# Tuning a nanobody against a Bradyrhizobium methyltransferase

Our target is a class I SAM-dependent methyltransferase from Bradyrhizobium.

Target sequence: MLTLPTVKVPFTPIDWRGLPRRFIKPNELETLVLLLNGLHATKVAEFGCNEGRTSYLIMQNVPTLVHYIGVDVPPNYQPACAVQRGDMTTAPGRYANADARFTLMLREKGTCDLSATDFGTCDAVFIDGDHSRPVVEYDTALARQIVRSGGLVIWHDYHDLGTVDVRDVLHEQRDAGHDIRHVEGTWLAYEVMP

Starting nanobody, numbered sequentially along the chain: EVQLVESGGGLVQPGGSLRLSCAASDYISSTYTIGWYRQAPGKGREFVAAIILGISTKYADSVKGRFTISRDNSKNTVYLQMNSLRAEDTAVYYCAAFRILPGIGWYWGQGTQVTVSS

A model of the two together, with the target as the first chain:
Amino acid sequence: MLTLPTVKVPFTPIDWRGLPRRFIKPNELETLVLLLNGLHATKVAEFGCNEGRTSYLIMQNVPTLVHYIGVDVPPNYQPACAVQRGDMTTAPGRYANADARFTLMLREKGTCDLSATDFGTCDAVFIDGDHSRPVVEYDTALARQIVRSGGLVIWHDYHDLGTVDVRDVLHEQRDAGHDIRHVEGTWLAYEVMP
Amino acid sequence: EVQLVESGGGLVQPGGSLRLSCAASDYISSTYTIGWYRQAPGKGREFVAAIILGISTKYADSVKGRFTISRDNSKNTVYLQMNSLRAEDTAVYYCAAFRILPGIGWYWGQGTQVTVSS
Repeated sequence: MLTLPTVKVPFTPIDWRGLPRRFIKPNELETLVLLLNGLHATKVAEFGCNEGRTSYLIMQNVPTLVHYIGVDVPPNYQPACAVQRGDMTTAPGRYANADARFTLMLREKGTCDLSATDFGTCDAVFIDGDHSRPVVEYDTALARQIVRSGGLVIWHDYHDLGTVDVRDVLHEQRDAGHDIRHVEGTWLAYEVMP
Repeated sequence: EVQLVESGGGLVQPGGSLRLSCAASDYISSTYTIGWYRQAPGKGREFVAAIILGISTKYADSVKGRFTISRDNSKNTVYLQMNSLRAEDTAVYYCAAFRILPGIGWYWGQGTQVTVSS
């Protein structure tokens, strides 16, 4: 059961650059672009960038970006959630690597090998990496350290299919007093940093 | 739902100053980004300055050091102080707000003309 308070979002089309849709959920990338443009974001980090398709499309649709950091793991990494084991890539960041604004950070344990000083201050963080509880908890704490006051922490895979731990972690964070909102009709949730 | 009304535009000499105001119909809180955008004839709309979610400010490079955005919460009004005006600052200036809570959305004013000419 999804119990975070919801927000509605208008559909705002983006330029897909001739790429076909790869994600099943409508309105997710469009919402990310809308939020980042609403912040006039200049620096963003993505925890779990995979081949960099989302990174690339965000950079093409958010013209204020100066620096986009994608974090991922090498192909030999084994996700704890079985549903994610088929999602590993041999070409991390490949869609985004040609953009001078993009920095790929590959680490054996991804974000868990990084700390706040590796990023500096960001306007937003998009959490979409390993969906197991220890990693989601680490990523949440790390994102809160690096996102400026008035910036956004954004999570993907907020759903109740029982295949990942994101829902339970976010419900615990809400119960601890964090104002996390679910974007209606998507698997996105976000928090405005105080 | 949020109405924005700009005022303060007009004709001004190069090197002069002008102050734009944007009055909002509802309380502008930390759940809004509010700022100024401009459109010169034959060009696209461009970002000028904004207060991001009530906390930080951002400026386009072309206006940095000359323009200042500010807010008076008691009047629910956002200002753009424009100093050292140049001919290339001639445009229609729009106030716009981006709301992130309780629903995500953009709201735009009708615009006010700023003309910089000798």

All structures here are models, and their effects on binding are estimates that no experiment has tested.

## 1. Leu53 to Phe

We begin in the nanobody's CDR2, where Leu53 rests against the target's Leu39 and Gly150, and we swap it for Phe. So, variant versus parent: they are predicted to bind about the same, and we keep the parent. The ring finds the same partners, so its extra bulk seems to add little. Elsewhere, our Leu101 loses touch with the target's Tyr190.

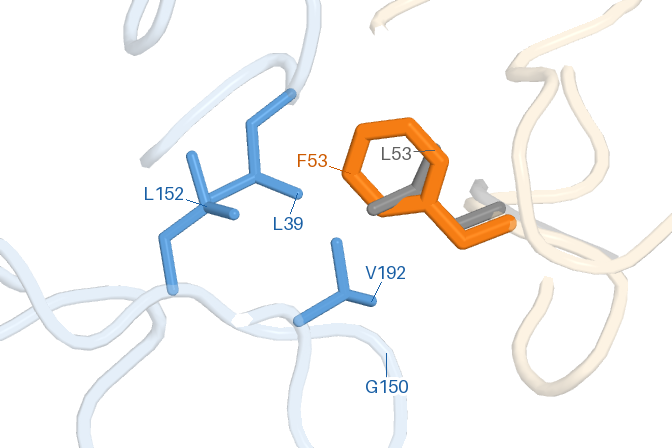
Leu53 to Phe near Leu39 and Gly150, with the old side chain gray, the new one orange and target residues blue. Only one of the repeated predictions is pictured each time, with dashes for its possible hydrogen bonds; the text follows the consensus of the predictions, so the two can differ.

## 2. Pro102 to Val

Over in CDR3, Pro102 only grazes the target's Thr6 and Val7. In the presence of Val, predicted binding appears greatly diminished. No reliable bound arrangement emerges. Such light contact hardly explains that, so I suspect proline's ring, which restricts the backbone, helps shape the loop.

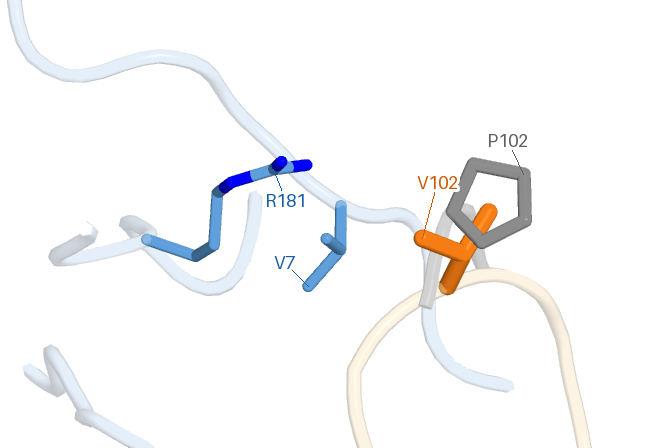
Pro102 to Val, overlaid on the parent's pose, near target Val7 and Arg181.

## 3. Thr33 to Ala, Leu53 to Ile, Leu101 to Arg, Ile104 to Leu

Thr33, in CDR1, hydrogen-bonds to the backbone of target Gly38, and Leu53 meets target Leu39 and Gly150. In CDR3, Leu101 lies against the target's Arg181 and Tyr190. Ile104 nestles among the target's Val7, Val9, Leu34, Leu35 and Tyr190, pairing backbones with its Lys8.

This variant behaves as a severely compromised binder in the model, with no convincing placement. Ala lacks a hydroxyl, and Arg may repel the target's Arg181, but we cannot single out one swap.

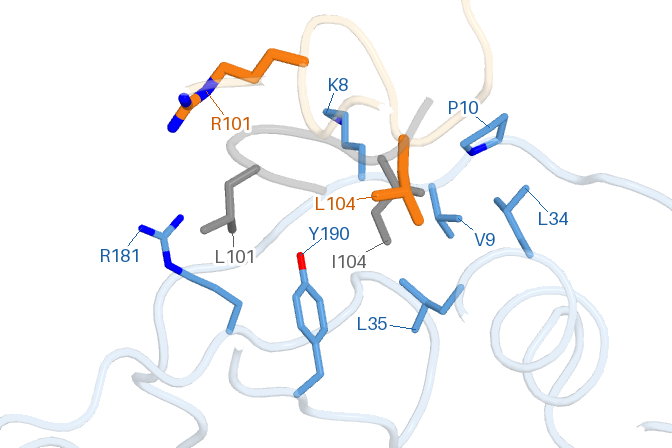
Ile104 to Leu and Leu101 to Arg, overlaid on the parent's pose, near target Val9, Leu35, Arg181 and Tyr190.

## 4. Lys58 to Arg, Gly103 to Asn

Lys58, in CDR2, forms a salt bridge with target Asp123, leans on target His40 and hydrogen-bonds to its backbone. Gly103, in CDR3, just brushes the target's Val7 and Lys8. With Arg and Asn, the nanobody is predicted to grip better, and this becomes our parent.

Arg58 gives up the salt bridge and hydrogen bond, while Asn103 lies against target Lys8 and bonds to its backbone. Our Tyr32 now reaches target Leu39 and the Gly150 backbone, though our Ile55 and Ile100 shed some packing. The new hydrogen bonds may outweigh the losses, but the swaps share the credit.

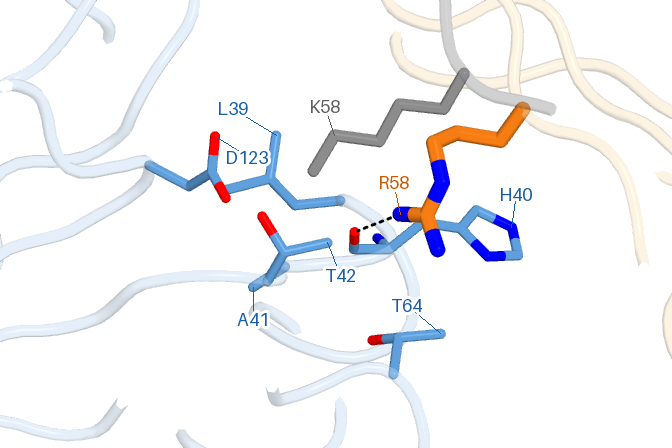
Lys58 to Arg beside target His40, Thr42, Thr64 and Asp123.

## 5. Pro102 to Leu

Back to Pro102, which skims the target's Thr6, Val7 and Lys8. The Leu variant is expected to lose much of its affinity, and the model cannot place it with confidence. As with Val, a hydrophobic side chain apparently cannot replace proline's constraint on the backbone.

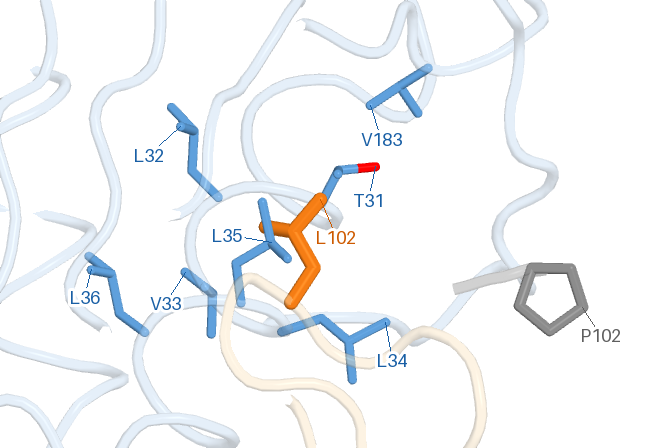
Pro102 to Leu, overlaid on the parent's pose, with target Leu34, Leu35 and Val183.

## 6. Phe98 to Ser

Phe98, in CDR3, covers Leu34, Leu35 and Gly38 on a target helix. So, Ser versus the parent: the variant is predicted to bind far more weakly. It finds no dependable pose, probably because a small polar side chain leaves that greasy surface uncovered.

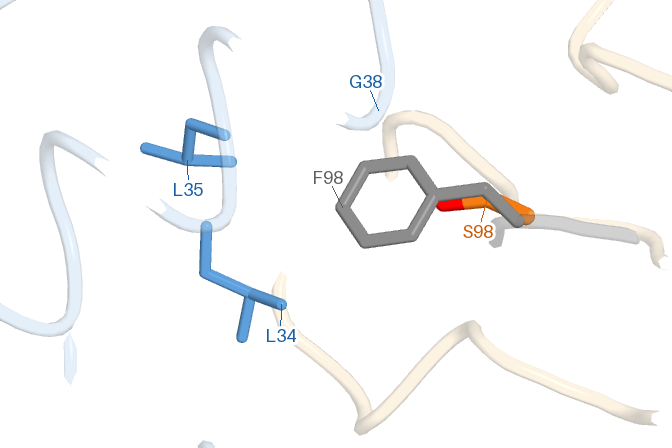
Phe98 to Ser, overlaid on the parent's pose, against target Leu34, Leu35 and Gly38.

## 7. Ile100 to Leu

Ile100, also in CDR3, sits against the target's Tyr190 and Val192, and its backbone hydrogen-bonds to that tyrosine. In the presence of Leu, modeled binding appears enhanced, so we carry it forward. The hydrogen bond survives but the packing drops away, so the contacts don't explain the gain. Perhaps moving the branch away from the backbone eases the loop.

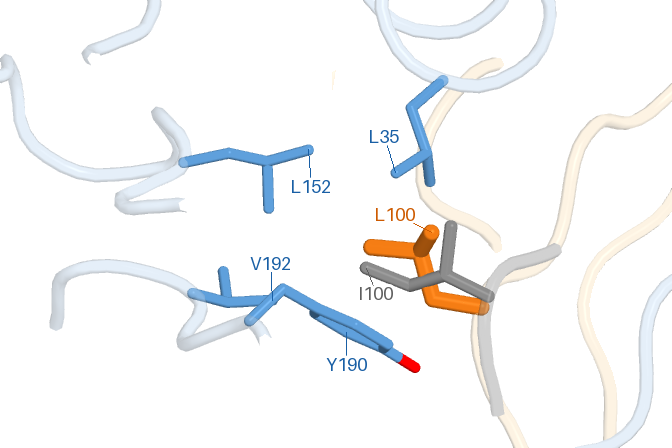
Ile100 to Leu among target Leu35, Leu152, Tyr190 and Val192.

## 8. Trp106 to Gln

Further along CDR3, Trp106 lies over the target's Gly38. The Gln variant behaves as a badly compromised binder in the prediction, without a credible complex. Glycine lets a flat ring come close to the helix, and flexible, polar Gln probably cannot supply that cover.

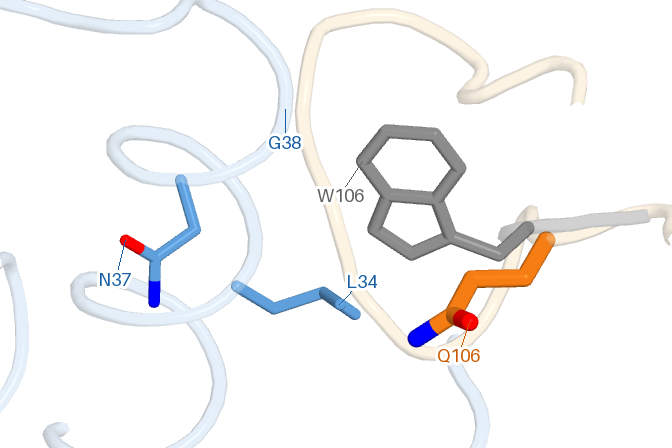
Trp106 to Gln, overlaid on the parent's pose, near target Leu34, Asn37 and Gly38.

## 9. Thr33 to Asp, Leu53 to Met, Leu101 to Gly, Ile104 to Val

Here Thr33 bonds to the target's Gly38 backbone, Leu53 touches its Gly150, and Leu101 its Arg181. Ile104 still occupies the hydrophobic patch around target Val9 and Leu35.

With these swaps, the nanobody is predicted to grip far worse, and its position is uncertain. Gly and Val remove hydrophobic surface, and Asp puts a charge where a hydroxyl was. Any of the swaps could contribute.

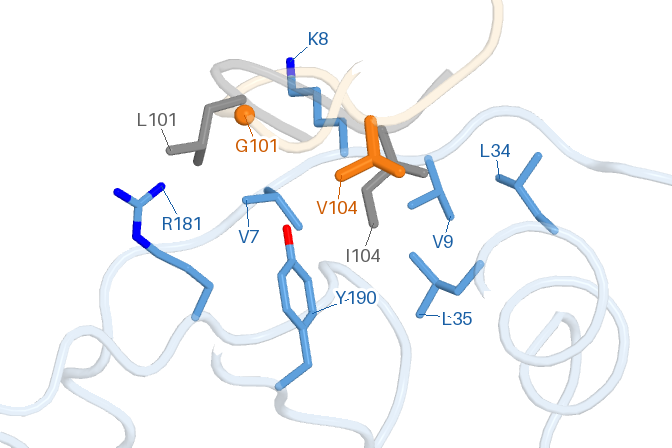
Ile104 to Val and Leu101 to Gly near target Val9, Leu35, Arg181 and Tyr190.

## 10. Ile55 to Trp, Phe98 to His, Asn103 to Phe, Trp106 to Leu

Ile55, in CDR2, contacts target Arg148, Asn103 bonds to the target's Lys8 backbone, and Phe98 and Trp106 cover the helix around target Gly38. This variant is expected to suffer a large loss of affinity, and no trustworthy pose results. Thinning the aromatic cover would fit what we saw with Ser98 and Gln106, though the other swaps may matter too.

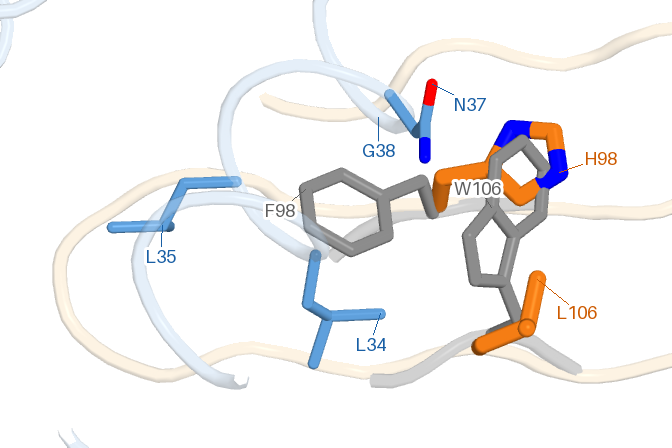
Phe98 to His and Trp106 to Leu, overlaid on the parent's pose, near target Leu34, Leu35 and Gly38.

## 11. Thr33 to Ser, Ile52 to Val

Thr33 holds its bond to target Gly38, and Ile52, in CDR2, leans on target His40. So, the smaller pair versus the parent: predicted binding is about equal, and the parent stays.

Ser33 keeps the hydrogen bond, suggesting the hydroxyl is what counts. Val52 shifts to target Leu39, while our Phe47, Ala50 and Ser56 pick up the target's Thr64, His40 and Arg148, respectively, with no clear net benefit.

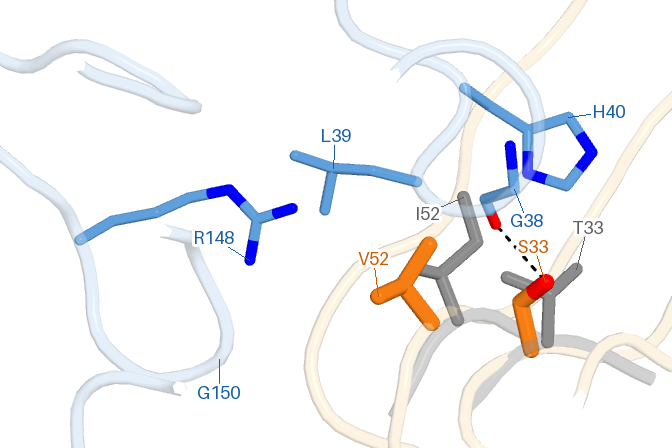
Ile52 to Val and Thr33 to Ser beside target Gly38, Leu39 and His40.

## 12. Pro102 to Tyr

In this parent, Pro102 makes only glancing contact with target Val7. In the presence of Tyr, computed binding appears sharply diminished. Tyr102 pairs backbones with target Lys8, but our Asn103 lets go of that lysine and our Leu101 leaves target Arg181. The loop seems to rearrange, supporting a shaping role for proline.

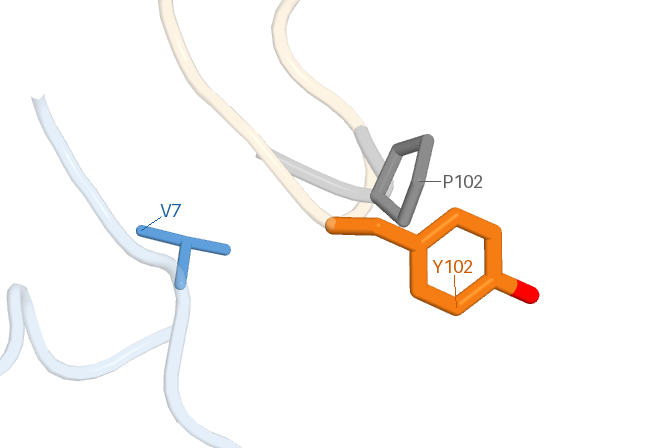
Pro102 to Tyr next to target Val7.

## 13. Tyr32 to Leu, Thr33 to Ser, Leu53 to Phe, Ser56 to Ile

In CDR1, Tyr32 touches target Leu39 and Gly150, bonding to the glycine's backbone, and Thr33 bonds to target Gly38. In CDR2, Leu53 meets target Gly150, while Ser56 has no lasting partner. This variant behaves as an improved binder in the model and becomes the parent.

Leu32 gives up the hydrogen bond and settles against target Leu39 and Leu152, and Ser33 keeps its bond. Phe53 spreads across the target's Leu39, Asp123, Arg148, Gly150 and Gly151, and Ile56 also meets Arg148. Our Leu100 gains packing with target Tyr190, while our Ile104 loses target Leu34.

Remember that Phe53 alone made little difference earlier. A smaller neighbor at 32 may give it room, though no variant isolates that.

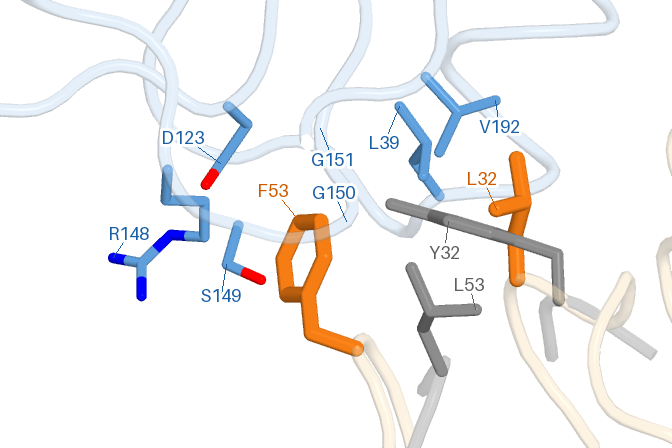
Tyr32 to Leu and Leu53 to Phe near target Leu39, Asp123, Arg148 and Gly150.

## 14. Ala50 to Val

Ala50, in CDR2, scarcely reaches the target's His40. With Val, the nanobody is predicted to grip about the same, so we keep Ala. Val does settle against the histidine, but the added contact seems too modest to matter.

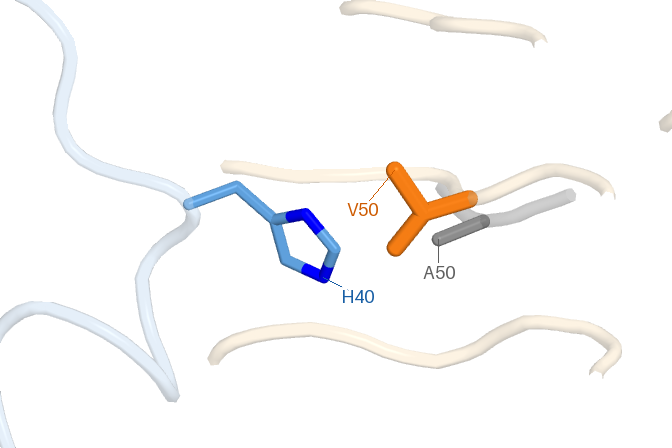
Ala50 to Val beside target His40.

## 15. Leu101 to Gln, Ile104 to Tyr

Leu101 rests on target Arg181. Ile104 fits among the target's Val7, Val9, Leu35 and Tyr190, and pairs backbones with its Lys8. The variant is expected to lose affinity heavily, and the model offers no firm placement. Tyr may crowd the patch, or Gln may be too polar; we cannot separate them.

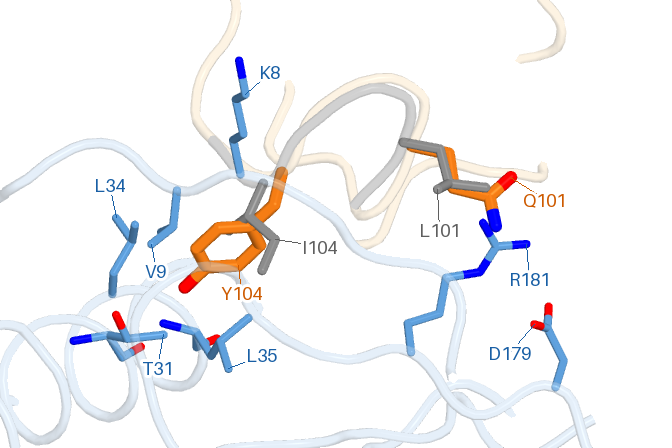
Ile104 to Tyr and Leu101 to Gln, overlaid on the parent's pose, near target Val9, Leu35 and Arg181.

## What this target wants

Our best design is variant 13, carrying Leu32, Ser33, Phe53, Ile56, Arg58, Leu100 and Asn103. It is predicted to bind far better than the start, with a confidently modeled interface.

Final sequence: EVQLVESGGGLVQPGGSLRLSCAASDYISSTLSIGWYRQAPGKGREFVAAIIFGIITRYADSVKGRFTISRDNSKNTVYLQMNSLRAEDTAVYYCAAFRLLPNIGWYWGQGTQVTVSS

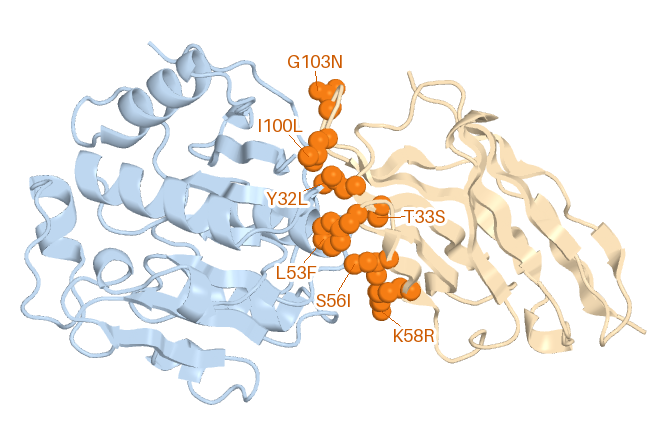
The final complex, with the target pale blue, the nanobody pale orange and changed side chains as orange spheres.

The predictions favor aromatic cover from the nanobody's Phe98 and Trp106 over the target helix at Leu34, Leu35 and Gly38, plus a hydroxyl at binder position 33 for that glycine's backbone. In CDR3 they favor Leu100 by target Tyr190 and proline at 102, in a loop where Asn103 and Ile104 bond to the target's Lys8 backbone. As a group, hydrophobic side chains at binder positions 32, 53 and 56 suit the surface around target Leu39, Arg148 and Gly150.

The salt bridge from binder position 58 looks dispensable, and extra bulk at 50 brings little. The predictions argue against replacing Pro102 or putting smaller polar residues at 98 or 106. They also favor keeping the nanobody's Leu101 and Ile104 on target Arg181 and the neighboring hydrophobic patch, although those two were only ever swapped together.